The target is a DUF2218 domain-containing protein, or one domain of it: MSQTVILSTCRVATPNGSRYLQQLCKHWAHKFEVEFDPGHGRIAMPEDRTVTLTATPEALEIRLEAPEETTAHMRHIVDSHIARFAFREELAFDWQPA

The starting design is a 78-residue minibinder: QPITAEEAREVMERGGGRMTPESIRVLAGLPNMTDAEARRLYREFKAKARRENPGLSEEEAEDEVAAEAITLRDRNSF

Computed backbone of the complex, before any changes:
């Protein structure tokens, strides 16, 4: 019986989105299936979890697909990992249901 | 154990915004690493960062070294 996968999105206002995208993708490439370039990243995790990132000059846009019961935890995991790389600025993460 | 954003910021501030042997030890979670080992790791990570993106400024390269150290820490704890 398949679990319900929930889509969430987050737009992070930053001029450094490409840097954070690449850092996160490199960070998880040792554990998960990851494909990326400076503007786009996709991280496929077990248990129907997928993180997709798009960088523009003004923002890092994040899409999270995860089972309903794990979505809040995954949002926090994504936030905390990116915030560590962004030690020179304060980021605001405003997650929205799709 | 993963480093927090606050911890990462604090150690970088102690080093004046630059990577030092202390910052590498803290970010990588290897408190017993000698200064010589830390300097070698710094050079390796910086060389890797510049190979992957030749156009990095010095500050950008320093930030990439920090990210590599954080990643190394997580491989040992996550």

The site is mostly helical, with the target's R19, Q23, K26 and H27 in one stretch and its A83, R84 and F85 in another, followed by F87 and R88 in a loop. The binder lays its fourth helix across this surface, with its first helix alongside. Every structure and binding outcome here is computed, and none has been measured. Each mutant is compared with the parent sequence, meaning the best design so far.

The binder's A5 packs against the target's A83 and R84, while its T71 packs and hydrogen bonds with the target's H27. Is predicted binding stronger or weaker with A5S/T71D? Weaker, and the mutant has no reliable modelled pose. Both substitutions add polarity at packed positions, but either could be responsible.

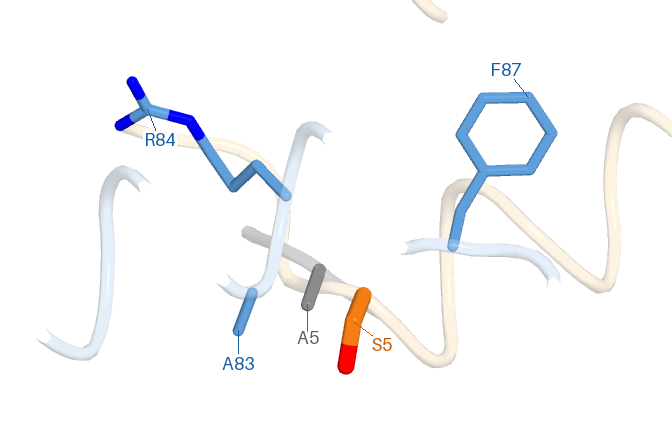
A5S near the target's A83, R84 and F87, with the old side chain gray, the new one orange and target residues blue. Here and below, any dashes link polar atoms that lie close in one sampled model; some don't hold up in repeat predictions, and the text doesn't count them.

E59, on the binder's fourth helix, packs against the target's R88 and forms a salt bridge with it. What does E59Q do to predicted binding? Very little. Glutamine keeps the packing but loses the salt bridge, and the binder's R9 loses its hydrogen bond to the backbone of the target's F87. Neither link seems essential here.

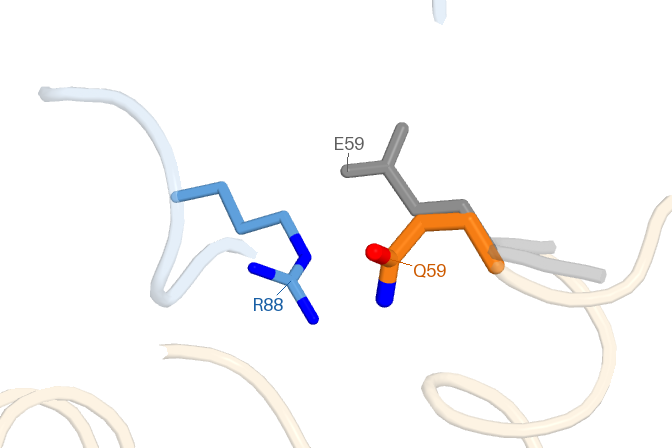
E59Q beside the target's R88.

The binder's last residue, F78, only grazes the target's W28 and K31. Is F78I tolerated without loss of predicted affinity? Yes, it is about unchanged. Isoleucine makes no lasting contact, and the ring probably had little to lose in this pose.

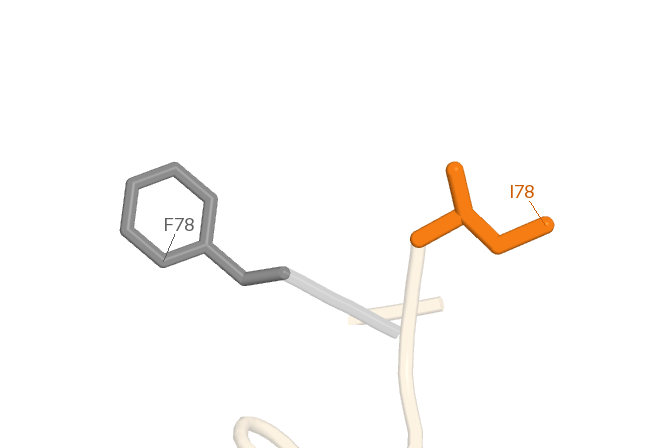
F78I, with the old binder overlaid on the new pose and no target residue near enough to draw.

At the binder's other end, I3 sits in a loop and brushes the target's R84. Would I3L be expected to strengthen the grip? Yes. Leucine packs against R84, perhaps because branching farther from the backbone lets it reach the arginine's hydrocarbon stem. This mutant becomes the parent sequence.

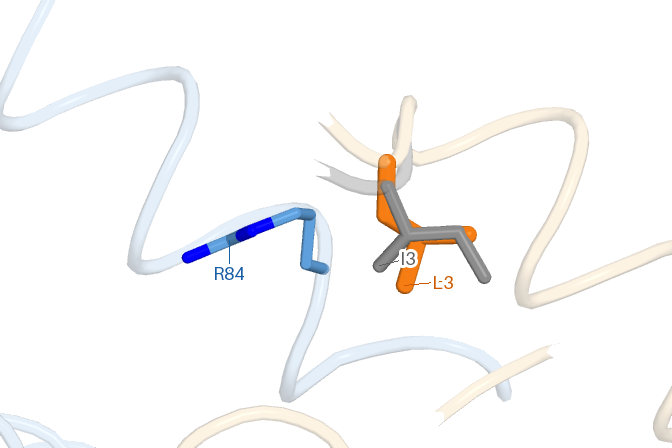
I3L beside the target's R84.

The binder's I70, in the fourth helix, rests on the target's R84 and F85. Is I70A a stronger predicted binder than the parent sequence? No, it is far weaker, and its placement on the target is uncertain. Trimming isoleucine to a methyl group likely removes hydrophobic packing from the heart of the interface.

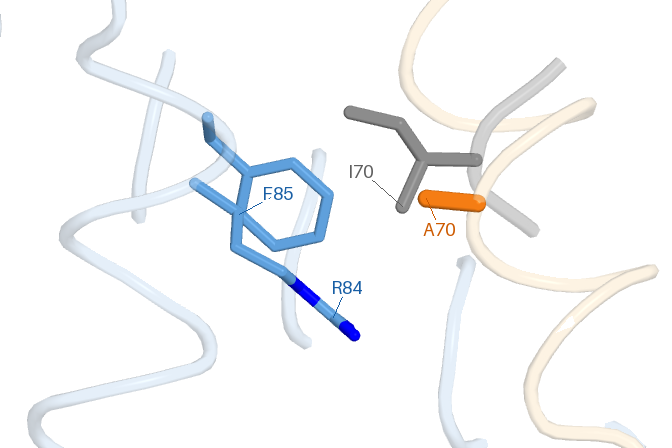
I70A with the target's R84 and F85.

E62, in the same binder helix, makes only glancing contact with the target's R88. Is E62P predicted to bind more strongly? No, it appears comparable. Proline also just brushes R88, while the binder's E59 loses its packing and salt bridge there. Proline often disturbs helices, but any disturbance here seems to cost little.

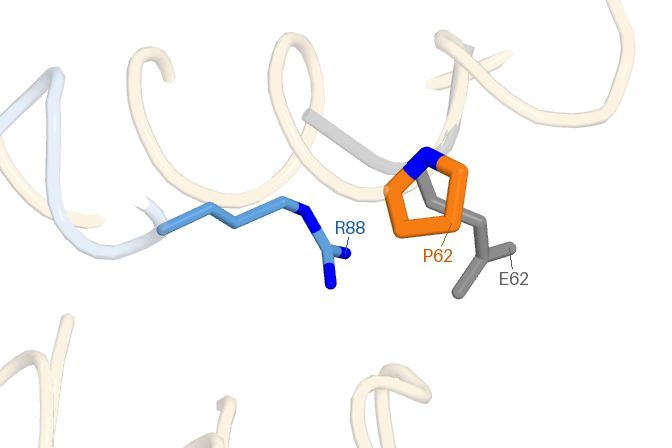
E62P near the target's R88.

G17, in a binder loop, hydrogen bonds through its backbone to the target's R88. Does G17N make modelled binding stronger or weaker? Weaker. The hydrogen bond survives, so the contacts offer no explanation. The loop may prefer glycine's conformational freedom.

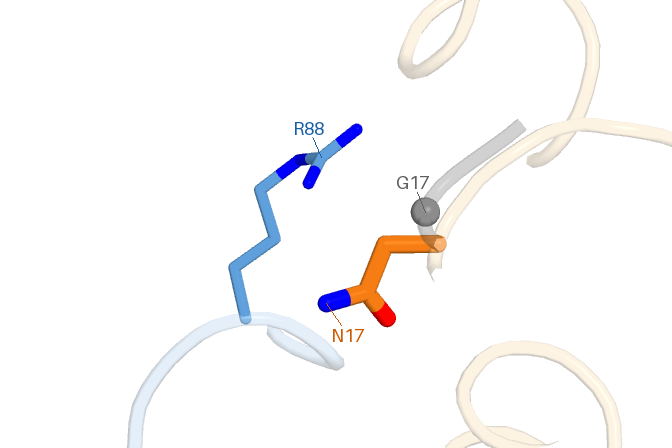
G17N beside the target's R88.

The binder's L3 packs on the target's R84, and its loop residue N53 skims the target's Q22 and K26. How does L3I/N53D affect predicted binding? Unfavourably. Isoleucine again only brushes R84, and aspartate finds no steady partner. Undoing the earlier gain at position 3 could account for this, though N53D may contribute.

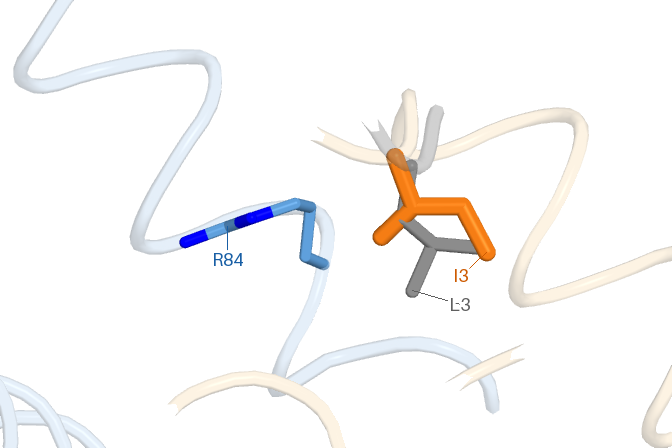
L3I beside the target's R84.

The binder's D63 forms salt bridges with the target's R19 and R88 and packs against both, as well as F87. The binder's E59 also pairs with R88. Does predicted affinity survive E59D/D63Y? No, it falls sharply. D59 keeps its salt bridge but loses its packing. Y63 keeps the packing and hydrogen bonds to R88, but has no charge to offer either arginine. That is a plausible cause, although the substitutions were not tried separately.

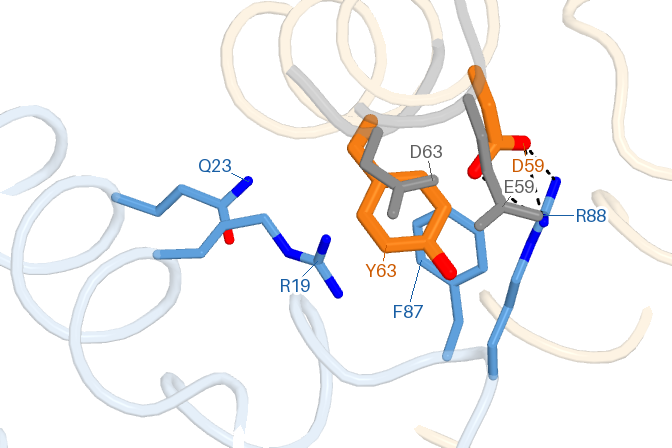
E59D/D63Y among the target's R19, Q23, F87 and R88.

Late in the binder's fourth helix, D74 packs on the target's H27 and forms a salt bridge with its R84. Would D74S tighten the modelled grip? No, it weakens it. Serine hydrogen bonds to H27, which apparently cannot make up for the lost packing and charge pair.

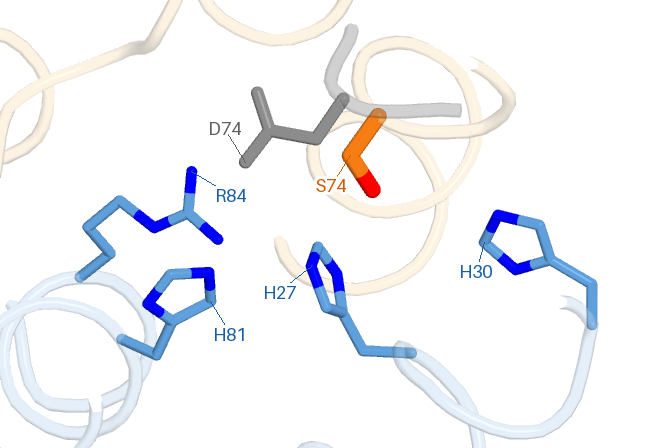
D74S with the target's H27, H30, H81 and R84.

N76, in the binder's tail, has no steady contact with the target. Is N76D a stronger predicted binder than the parent sequence? Yes, far stronger, and it becomes the new parent sequence. Aspartate itself only grazes the target's K31, but the binder's S77 makes a backbone hydrogen bond to that lysine, and its F78 now nestles into the target. Attraction to K31 may help settle the whole tail.

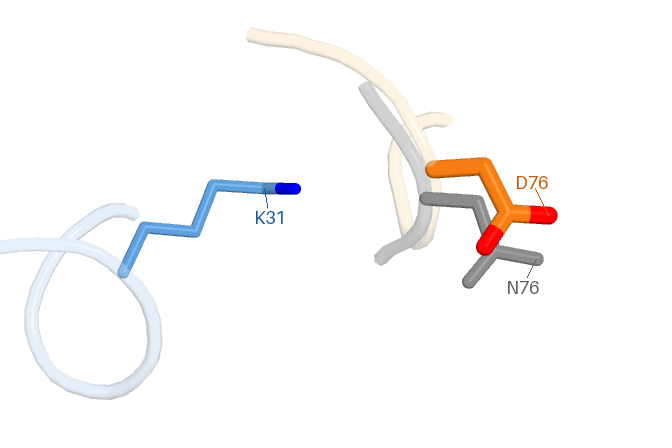
N76D near the target's K31.

The binder's F78 now packs against the target's W28, F32, M45 and I77, with backbone hydrogen bonds to H27, W28 and H81. The binder's N32 lies in a loop without steady target contact. Is N32S/F78I predicted to bind more strongly? No, far more weakly. S32 finds no partner either, and I78 keeps only the F32 packing and H81 bond. N32S may share the blame, but the lost contacts suggest that a ring that was dispensable in a loose tail matters in a seated one.

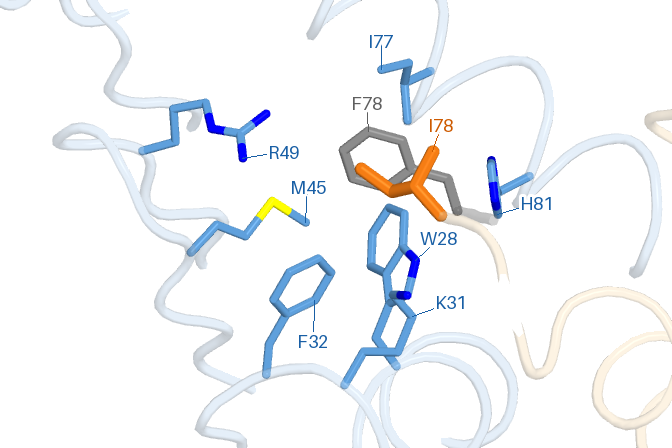
F78I with the target's W28, K31, F32, M45, R49, I77 and H81.

In this parent sequence, the binder's E59 still packs and pairs with the target's R88. Is predicted binding stronger or weaker with E59Q now? Weaker. Glutamine again keeps the packing and gives up the salt bridge. That loss may matter more in this background, though the local contacts don't show why.

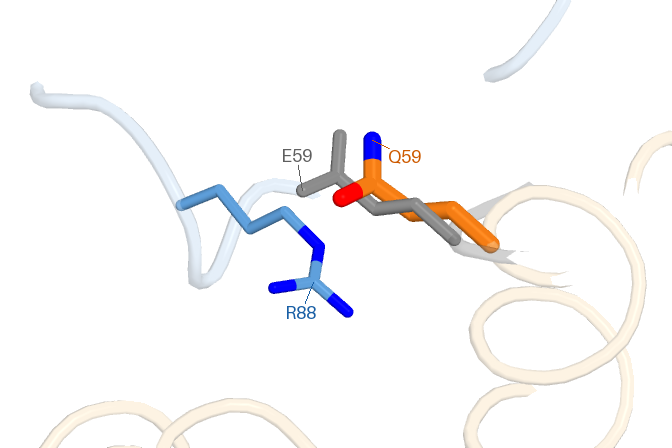
E59Q next to the target's R88.

R43, in the binder's third helix, makes no lasting target contact, unlike E59 with its salt bridge to the target's R88. What is the predicted effect of R43E/E59Q? Neutral. Q59 packs on R88 and E43 has no steady partner. Since E59Q alone was unfavourable, R43E seems to compensate, possibly by making the binder more negative opposite a positively charged site.

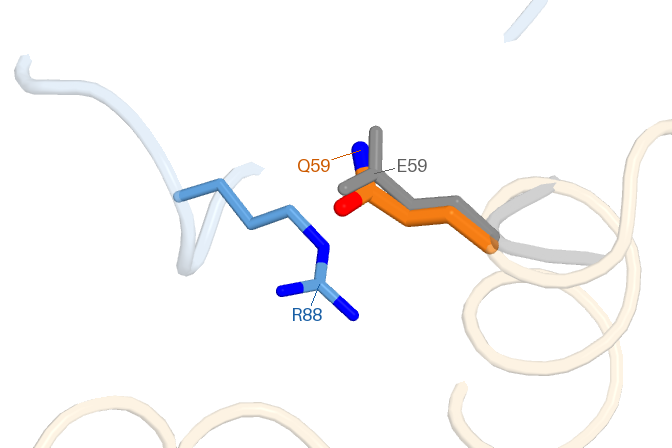
E59Q and the target's R88.

A5, on the binder's first helix, packs against the target's A83. Is A5N tolerated without loss of predicted affinity? No, the loss is large. Asparagine still packs on A83, so no vanished contact explains it. A larger, polar group probably fits this close approach poorly, which would also agree with the A5S/T71D result.

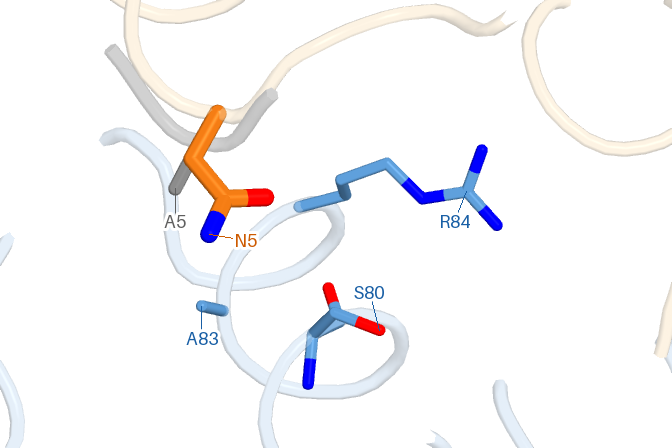
A5N near the target's S80, A83 and R84.

E52, in the binder's third helix, forms a salt bridge with the target's K26. The binder's D74 forms another with the target's R84 and packs on its H27. Would E52S/D74V be expected to strengthen the grip? No, it weakens it greatly. S52 has no steady contact, and V74 only brushes the target's K31. Other contacts shift too: the binder's T71, D76 and F78 gain some, while its D63 and S77 lose some. Removing both salt bridges is the likely cause, though their shares are unknown.

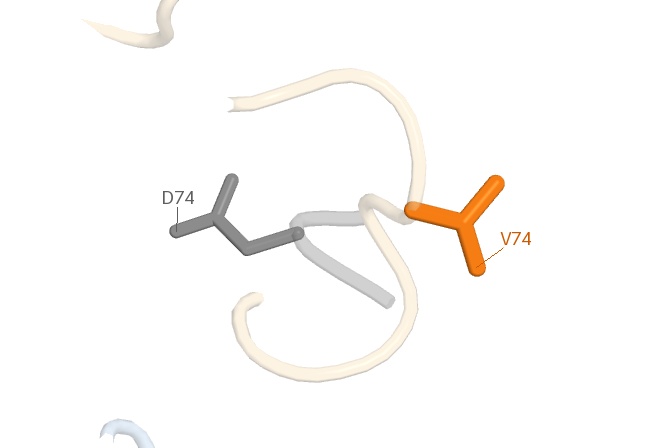
D74V, with the old binder overlaid on the new pose and no target residue near enough to draw.

A36, also in the binder's third helix, has no steady contact with the target. Is A36E a stronger predicted binder than the parent sequence? No, it is about equivalent. Glutamate finds no partner, so extra negative charge evidently does not help at every position.

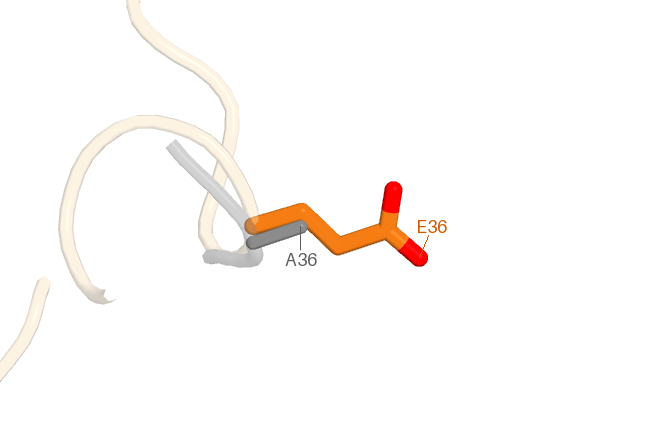
A36E, with no target residue close enough to show.

The binder's E59 packs and pairs with the target's R88, which its E62 merely skims. Is E59Q/E62D predicted to bind more strongly? Yes, and this mutant is carried forward. Q59 packs without a salt bridge, and D62 still only skims R88. E59Q alone was unfavourable in this parent sequence, so E62D appears to make the difference, at least in this pairing. The contacts don't reveal how.

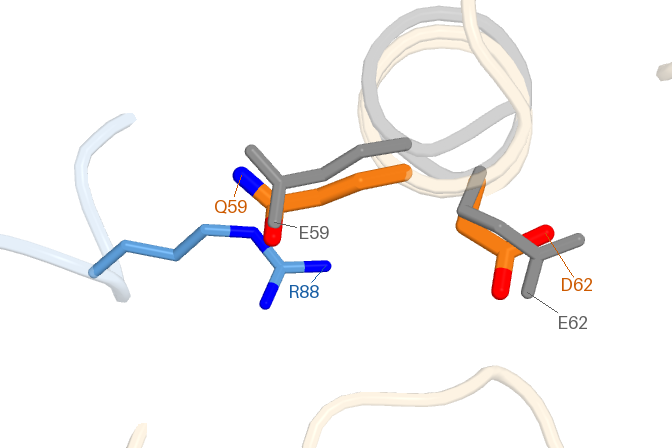
E59Q/E62D beside the target's R88.

The best design overall carries I3L/E59Q/E62D/N76D. It has a confidently modelled interface and is predicted to bind far better than the starting design: QPLTAEEAREVMERGGGRMTPESIRVLAGLPNMTDAEARRLYREFKAKARRENPGLSEQEADDEVAAEAITLRDRDSF

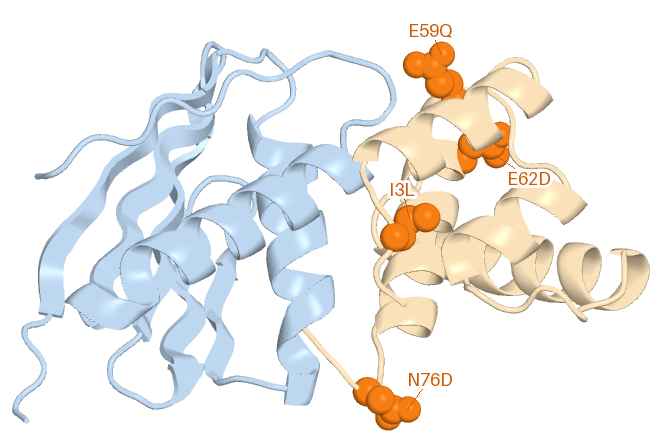
The final complex, with the target pale blue, the binder pale orange and the side chains that differ from the start as orange spheres.

For this target, the predictions favour hydrophobic packing flanked by acidic side chains. The binder's I70 supplies bulk against the target's R84 and F85, its L3 leans on R84, and its small A5 fits against A83. In the tail, aspartate at 76 near the target's K31 is favoured, apparently along with an aromatic ring at 78 to fill the patch formed by the target's W28, F32, M45 and I77.

The modelled salt bridges worth keeping are the binder's D74 with the target's R84 and, on evidence from paired substitutions only, D63 with R19 and R88 and E52 with K26. The binder's position 59 depends on context, with glutamine favoured when aspartate sits at 62.

The predictions argue against shrinking the binder's I70, putting a larger polar residue at 5, swapping G17 for asparagine or neutralising D74. They also suggest rechecking any position once its neighbours change, because a residue that seems idle in one pose can sit deep in the interface in the next.